Side-chain replacements in an antibody Fv against a phage tail assembly protein

The target is a phage tail assembly protein: MNTGERIKLNFPIEYDGVPIADIALRRPTVGDHLAVQKSAGTDAEREIRLIANLAELPPAAIHQLDMKDYAQLQKVLGGFLQ

The starting binder, with heavy (HC) and light (LC) chains each numbered sequentially: VH: QVQLQESGPGLVKPSETLSLTCTVSGFSHELYILHWVRQAPGKGLEWLGVRASGGNTKYNTPFTSRLTISVDTSKNQFSLKLSSVTAADTAVYYCARSNSGAFDHWGQGTLVTVSS VL: EIVLTQSPDFQSVTPKEKVTITCRASQSVSSRLHWYQQKPDQSPKLLIKHASTLASGIPSRFSGSGSGTDFTLTINSLEAEDAATYYCQQNKNNELTFGQGTKLEIK

Predicted complex (target, then binder):
Amino acid sequence: MNTGERIKLNFPIEYDGVPIADIALRRPTVGDHLAVQKSAGTDAEREIRLIANLAELPPAAIHQLDMKDYAQLQKVLGGFLQ
Amino acid sequence: QVQLQESGPGLVKPSETLSLTCTVSGFSHELYILHWVRQAPGKGLEWLGVRASGGNTKYNTPFTSRLTISVDTSKNQFSLKLSSVTAADTAVYYCARSNSGAFDHWGQGTLVTVSS
Amino acid sequence: EIVLTQSPDFQSVTPKEKVTITCRASQSVSSRLHWYQQKPDQSPKLLIKHASTLASGIPSRFSGSGSGTDFTLTINSLEAEDAATYYCQQNKNNELTFGQGTKLEIK
Repeated sequence: MNTGERIKLNFPIEYDGVPIADIALRRPTVGDHLAVQKSAGTDAEREIRLIANLAELPPAAIHQLDMKDYAQLQKVLGGFLQ
Repeated sequence: QVQLQESGPGLVKPSETLSLTCTVSGFSHELYILHWVRQAPGKGLEWLGVRASGGNTKYNTPFTSRLTISVDTSKNQFSLKLSSVTAADTAVYYCARSNSGAFDHWGQGTLVTVSS
Repeated sequence: EIVLTQSPDFQSVTPKEKVTITCRASQSVSSRLHWYQQKPDQSPKLLIKHASTLASGIPSRFSGSGSGTDFTLTINSLEAEDAATYYCQQNKNNELTFGQGTKLEIK
């Protein structure tokens, strides 16, 4: 029951010697949601931390994504919550 | 306190597989990317490869056929396997964490000797 | 492969003097170059990241400069504890390599 979704990037990145051409997002739990809700910052910053946790990547890697690819991750995340 | 610690056999016979473990403490719940680097006695540093916990990897070209880096997130452990070793693989092996390409945390290193 | 060539390989130095160590890359690494200090039987220690940014906890007598292919590590007033081997390292295009090292000894 831990089926996530793998998203192919339109604009691959390289972070810390790791080539990233796709990102696997696991399905979020209530615990994942609570963890980021407790953190300081804007809603956008909380969303980035959530996506980073679900992707098992540092937030700094998420910061390198093209906005088109980030929008794909947002769409997938929204789909999990429906 | 954040710490990385390598462990494994100090002696490996030629043609066998070198196997090491890097245990992470202090921030292990958020460890996402780890590198392996080695240093032959009296020589410089050589980057071996990197593994993200989510599966993304890159191995240094000379090692692509012999090297496997794996992770067990439940144990906070990264592992290195290097097959078909020779005396040229005798080295101190380090695990290291990078931040934006710089290695800001290093394990203590463990010497592995390849000898018959 | 990007080759990093350090100069000098070895230098015997007097305390309180200014020391410079160079690192030349075989092709541009822009500012993706980092410096480490390694003492005998110890792990490397990060000194400078991204060509010129001092790492946390590193004394201000250390500094770095350069971009592209030519980089310099400077120790403005050498102390006895600075006797060590120094390495540069680059991370452009996921081809991580180290320079061959520069050993500093105290006279």

Every structure and binding outcome here is computed rather than measured.

1. HC S100 hydrogen-bonds through its backbone to target D16. With S to D at HC position 100, does the binder still hold on as well as the starting design, the first incumbent? Result: Yes, about as well in the prediction, so the incumbent stays. The bond survives, probably because it needs no particular side chain. The new carboxylate sits near the like charge of target D16 without evident net cost, and HC S53 gains contact with target E56.

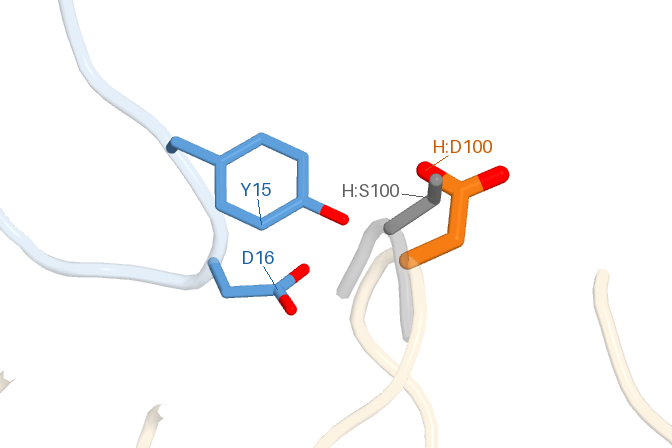
S to D at HC position 100, with the old side chain gray, the new one orange, and target Y15 and D16 blue. The close-ups each come from a single predicted structure, whose polar contacts are dashed; the text goes by what most predictions agree on, which may be fewer bonds.

2. HC Y32 hydrogen-bonds to target N53 and lies against E56, L57 and P58, while HC V50 touches target V18. Do Y to K at HC position 32 and V to N at HC position 50 make binding tighter? Result: No, predicted binding is less tight. The variant cannot be placed reliably on the target. Losing nonpolar contact may hurt, but neither replacement can be singled out.

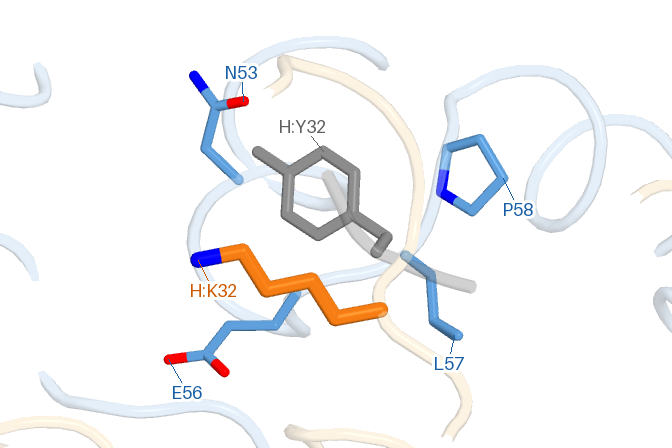
Y to K at HC position 32, with target N53, E56, L57 and P58.

3. HC I33 nestles against target Y15, V18 and P58, and HC S53 grazes target E56. Do I to Y at HC position 33 and S to R at HC position 53 make a better binder? Result: No, it is predicted to be poorer. No dependable binding geometry emerges, so crowding by the larger side chains is only a guess.

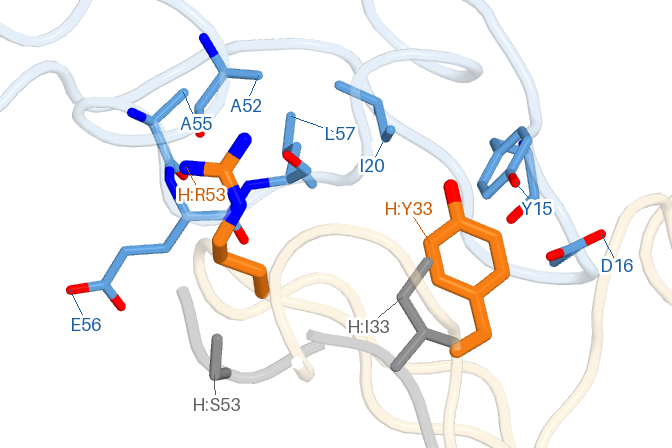
I to Y at HC position 33 and S to R at HC position 53, overlaid on the earlier pose, with target residues including Y15, D16 and E56.

4. LC L96 makes only glancing contact with target G17. Is binding diminished by L to W at LC position 96? Result: Yes, predicted binding is diminished. The modelled complex is too uncertain to show why.

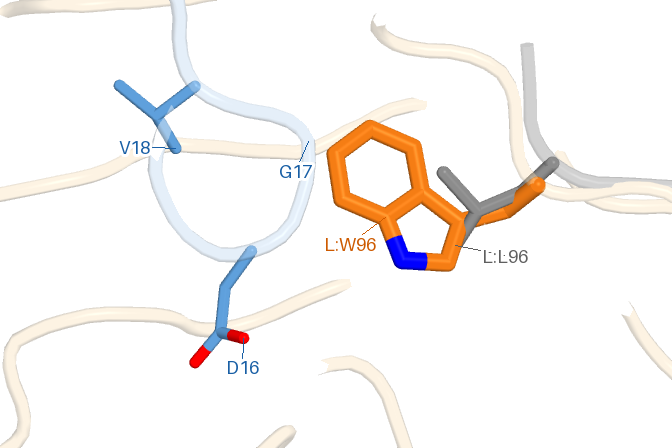
L to W at LC position 96, overlaid on the earlier pose, with target D16, G17 and V18.

5. HC E30 has no lasting contact with the target. Does E to S at HC position 30 raise, lower or preserve binding? Result: It raises predicted binding greatly, and this variant becomes the incumbent. HC S30 now rests against target E56, which HC Y32 releases, and HC I33 gains contact with target D16. Removing a negative charge probably lets this loop approach the target's glutamate.

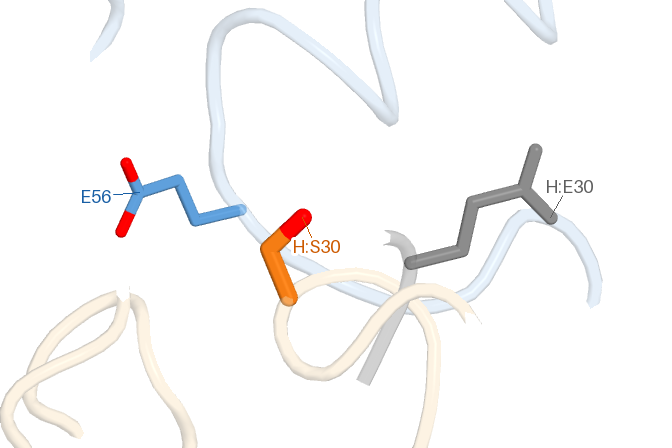
E to S at HC position 30, with the old binder overlaid on the new pose beside target E56.

6. HC G54 shares a backbone-to-backbone hydrogen bond with target E56, and HC S98 touches and hydrogen-bonds to target D16. With G to K at HC position 54 and S to T at HC position 98, does the binder hold on as well? Result: No, it is predicted to hold on far less well. HC T98 keeps serine's contacts, but HC K54 meets target E56 without the backbone bond. HC N56 loses target I20 and D22, and HC K58 loses target P19. The loop may need glycine's flexibility, though this step does not separate the replacements.

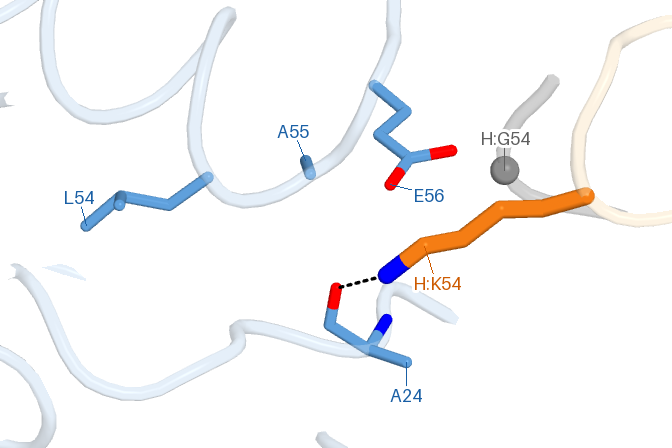
G to K at HC position 54, with target A24, L54, A55 and E56.

7. In the incumbent, LC L96 now sits against target G17. Does L to W at LC position 96 tighten binding in this setting? Result: No, computed binding is far less tight. With no trustworthy placement of the variant, there are no contacts to explain the drop.

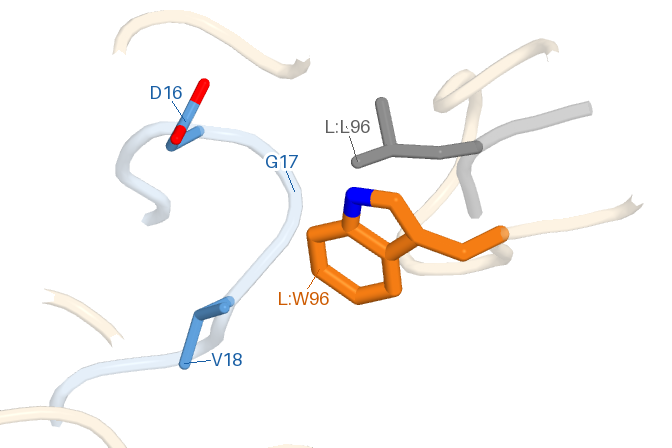
L to W at LC position 96, with target D16, G17 and V18.

8. HC N99 just brushes target Y15 and D16. Does N to D at HC position 99 give a better binder? Result: No, the two are predicted to be on par, and the incumbent stays. HC D99 only skims target D16, perhaps too loosely for the added charge to matter.

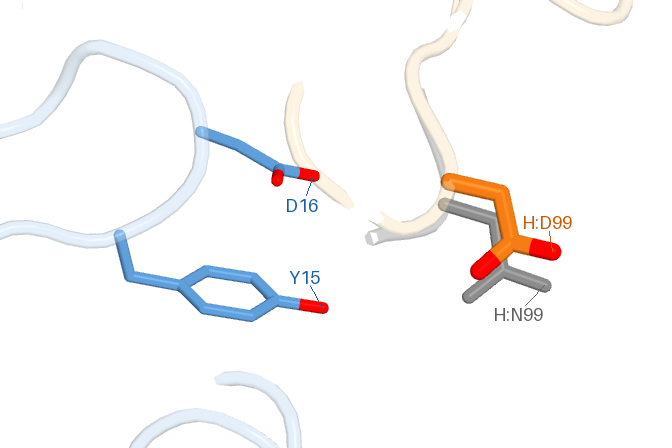
N to D at HC position 99, with target Y15 and D16.

9. HC N56 lies against target V18 and I20 and hydrogen-bonds to the D22 backbone. LC N94 touches target E14 and G17, bonding to E14 through its own backbone. Is binding diminished by N to H at HC position 56 with N to F at LC position 94? Result: Yes, predicted binding is greatly diminished. HC H56 keeps the old contacts and adds target L57. LC F94 touches target E14 and P19 but loses G17 and the hydrogen bond, while HC S30 leaves target E56. The lost bond or the extra bulk at either site could be responsible.

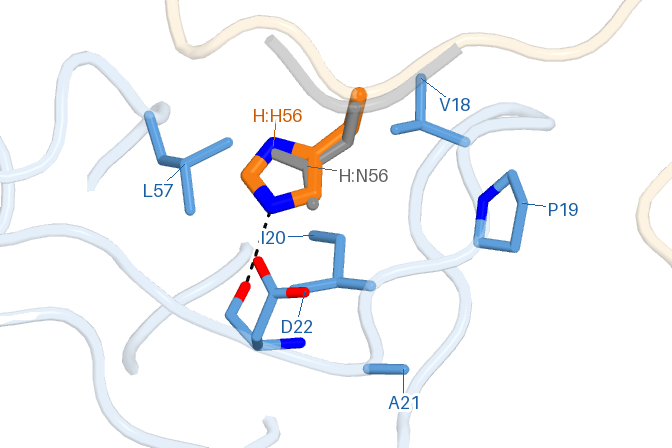
N to H at HC position 56, with target residues including V18, I20, D22 and L57.

10. HC L31 leans on target A52 and N53, and HC G54 has its backbone bond to target E56. Do L to V at HC position 31 and G to R at HC position 54 raise, lower or preserve binding? Result: They lower predicted binding. HC V31 loses steady contact. HC R54 touches target A24, A55 and E56, trading the E56 bond for one to the A24 backbone. HC Y32 gains contacts, while HC S30, I33 and N56 lose some. The gains seem not to repay the losses, and either replacement may be responsible.

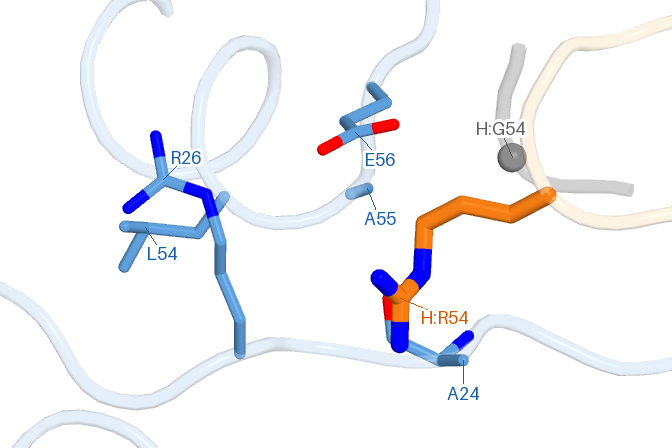
G to R at HC position 54, with target A24, R26, L54, A55 and E56.

11. HC H29 has no stable target contact, and LC L96 rests on target G17. With H to L at HC position 29 and L to W at LC position 96, does the binder hold on as well? Result: Yes, and even better in the prediction, so both replacements enter the incumbent. LC W96 covers target D16 and G17, and the HC N99 backbone gains a hydrogen bond to D16. HC L29 stays off the target. Since tryptophan alone fares worse in steps 4 and 7, the leucine may shape its loop so that the large ring can be accommodated, though it is never tested alone.

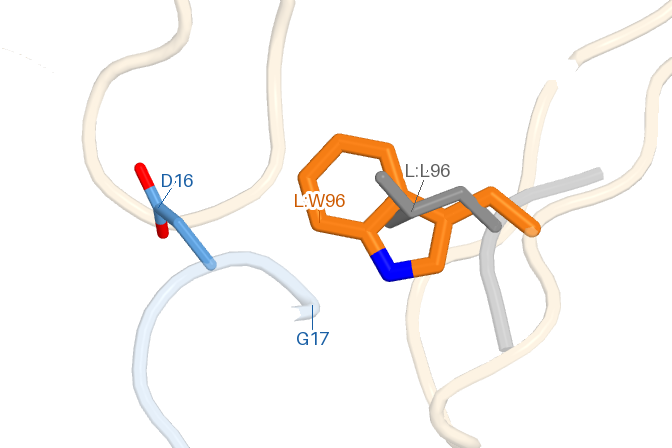
L to W at LC position 96, with target D16 and G17.

12. HC Y32 now only grazes target P58. Does Y to K at HC position 32 make binding tighter? Result: No, predicted binding is about as tight, and the incumbent stays. Lysine grazes the same proline, and HC N99 loses its backbone bond to target D16. The position seems peripheral here. That casts suspicion on the HC V50 replacement in step 2, although the tyrosine is more engaged in that design.

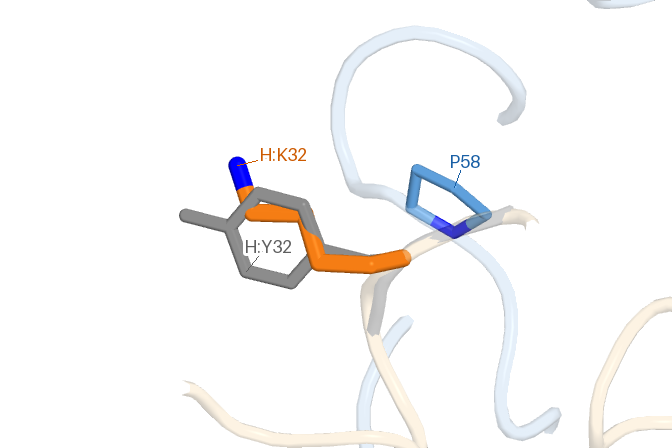
Y to K at HC position 32, with target P58.

13. HC N56 contacts target V18 and I20 and hydrogen-bonds to the D22 backbone. Does N to Y at HC position 56 give a better binder? Result: No, it is predicted to be far poorer. No reliable bound arrangement is found. The ring may be too large for a site where asparagine both fits and bonds.

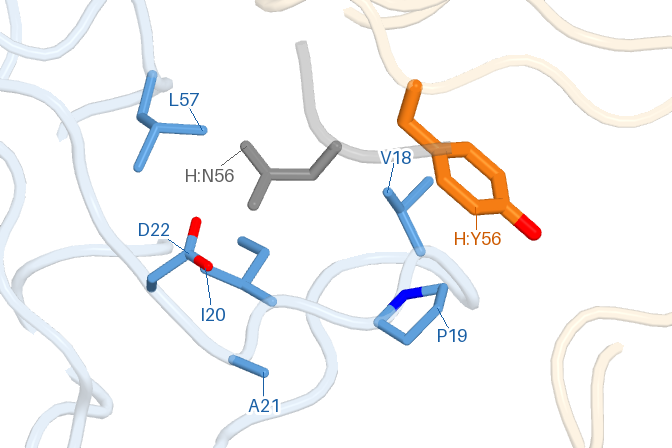
N to Y at HC position 56, with target residues including V18, I20 and D22.

14. LC E95 makes no consistent contact with the target. Is binding diminished by E to P at LC position 95? Result: No, predicted binding is enhanced, and this variant becomes the incumbent. Proline also stays off the target, but neighboring LC N94 gains hydrogen bonds to target E14 and the G17 backbone. Proline restricts backbone motion and may hold that asparagine in place. Removing a negative charge near an acidic patch may also help.

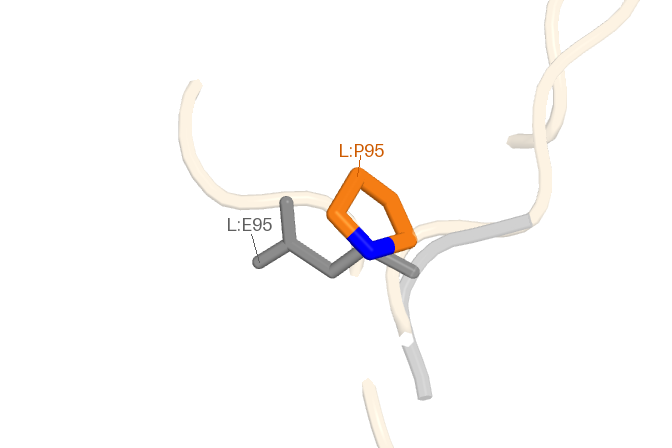
E to P at LC position 95, with no target residue near enough to draw.

15. The HC G101 backbone hydrogen-bonds to target D16, while LC N94 bonds to target E14 and G17 and rests on the latter. Do G to P at HC position 101 and N to F at LC position 94 raise, lower or preserve binding? Result: They lower predicted binding sharply. HC P101, which has no backbone NH to donate, scarcely reaches target D16, and LC F94 touches target E14 and G17 without bonding. HC H35 gains a bond to the target D16 backbone, apparently too little to compensate. The lost bonds at either site could explain the drop.

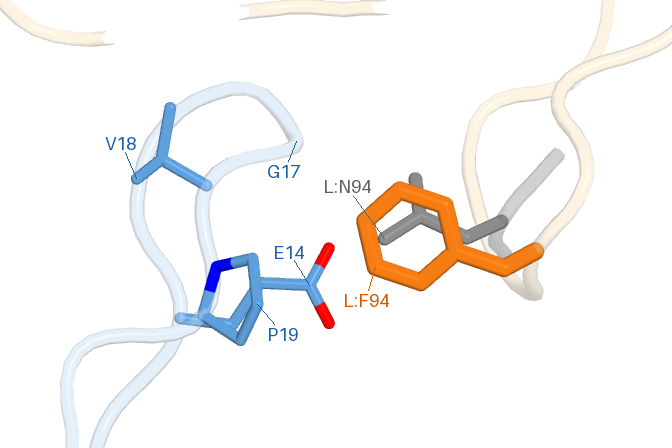
N to F at LC position 94, with target E14, G17, V18 and P19.

16. HC I33 sits among target Y15, D16, V18 and P58. With I to L at HC position 33, does the binder hold on as well? Result: No, it is predicted to hold on far less well. Leucine touches the same residues, and only the contact of HC N56 with target V18 disappears, which hardly explains so large a loss. The site may depend on isoleucine's branching close to the backbone.

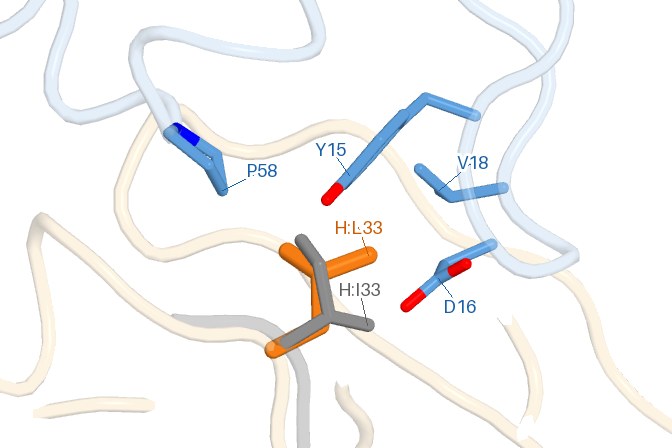
I to L at HC position 33, with target Y15, D16, V18 and P58.

17. HC H35 lightly brushes target D16. Does H to R at HC position 35 make binding tighter? Result: No, computed binding is less tight. Arginine hydrogen-bonds to the target D16 backbone, but HC L31, I33 and N56 lose contact with target A52, D16 and V18, respectively. The long side chain probably gains its bond by disturbing the surrounding fit.

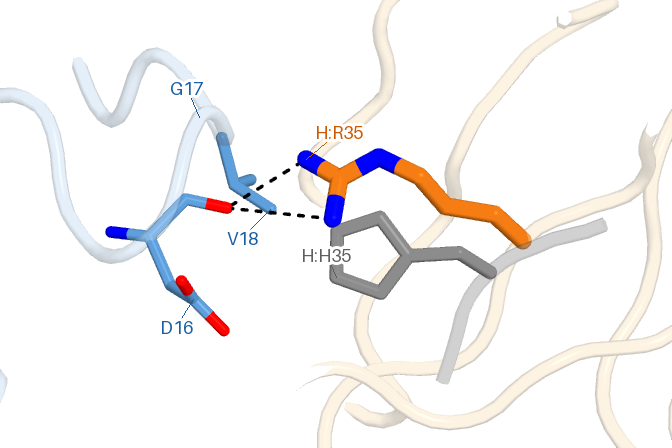
H to R at HC position 35, with target D16, G17 and V18.

18. LC N94 hydrogen-bonds to target E14 and the G17 backbone, and lies against G17. Does N to L at LC position 94 give a better binder? Result: No, it is predicted to be far poorer. The binder shifts, with LC L94 meeting target P19 and LC R32 forming a salt bridge to target E14, while HC S30, L31 and I33 lose contacts. Leucine is similar in size to asparagine but lacks its amide, suggesting that the hydrogen bonds help set the binder's position.

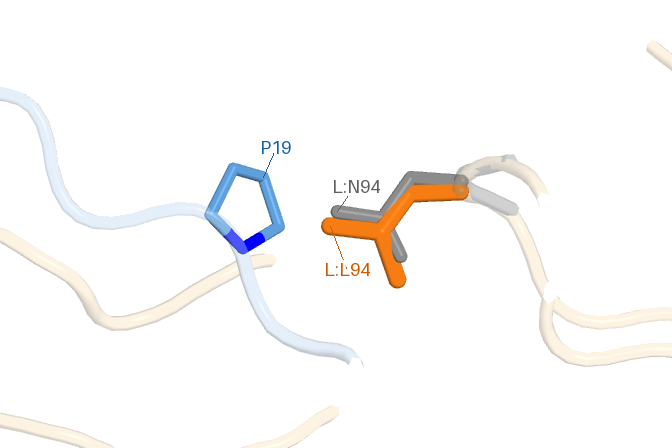
N to L at LC position 94, with the old binder overlaid on the new pose beside target P19.

The best design of the series is the incumbent from step 14, predicted to bind far better than the start. It carries H to L at HC position 29, E to S at HC position 30, E to P at LC position 95 and L to W at LC position 96.

Its sequence is: VH: QVQLQESGPGLVKPSETLSLTCTVSGFSLSLYILHWVRQAPGKGLEWLGVRASGGNTKYNTPFTSRLTISVDTSKNQFSLKLSSVTAADTAVYYCARSNSGAFDHWGQGTLVTVSS VL: EIVLTQSPDFQSVTPKEKVTITCRASQSVSSRLHWYQQKPDQSPKLLIKHASTLASGIPSRFSGSGSGTDFTLTINSLEAEDAATYYCQQNKNNPWTFGQGTKLEIK

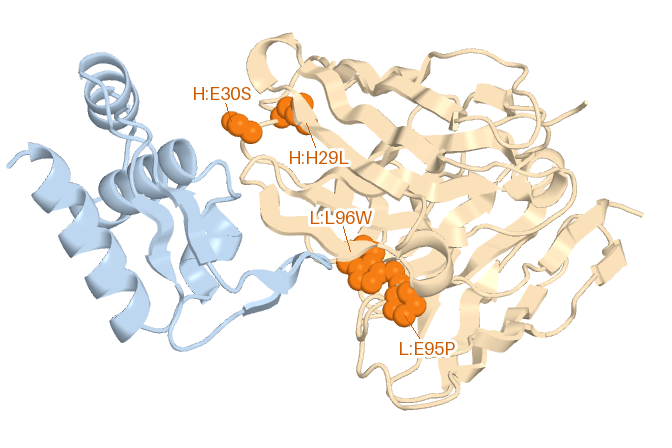
The whole final complex, with the target pale blue, the binder pale orange, and side chains that differ from the start as orange spheres.

The predictions favor a binder that surrounds the target's E14 to G17 stretch with hydrogen bonds. HC S98 and the backbones of HC S100 and G101 engage target D16, while the amide of LC N94 engages target E14 and G17. Alongside, the nonpolar surface of target Y15, V18, I20 and P58 favors a close fit from isoleucine at HC 33, valine at HC 50 and compact, polar asparagine at HC 56. Near target E56, they favor small, uncharged serine at HC 30 and, less certainly, glycine at HC 54. Residues off the interface count too: proline is favored at LC 95, and tryptophan at LC 96 comes out ahead only together with leucine at HC 29.

The predictions disfavor glutamate at HC 30, bulkier residues at HC 35 and 56, nonpolar side chains at LC 94, and even leucine at HC 33. They tolerate aspartate at HC 99 or 100, and lysine at HC 32 once that position has little contact, but none brings a gain. Above all, they favor preserving the existing fit over adding a hydrogen bond or salt bridge at its expense.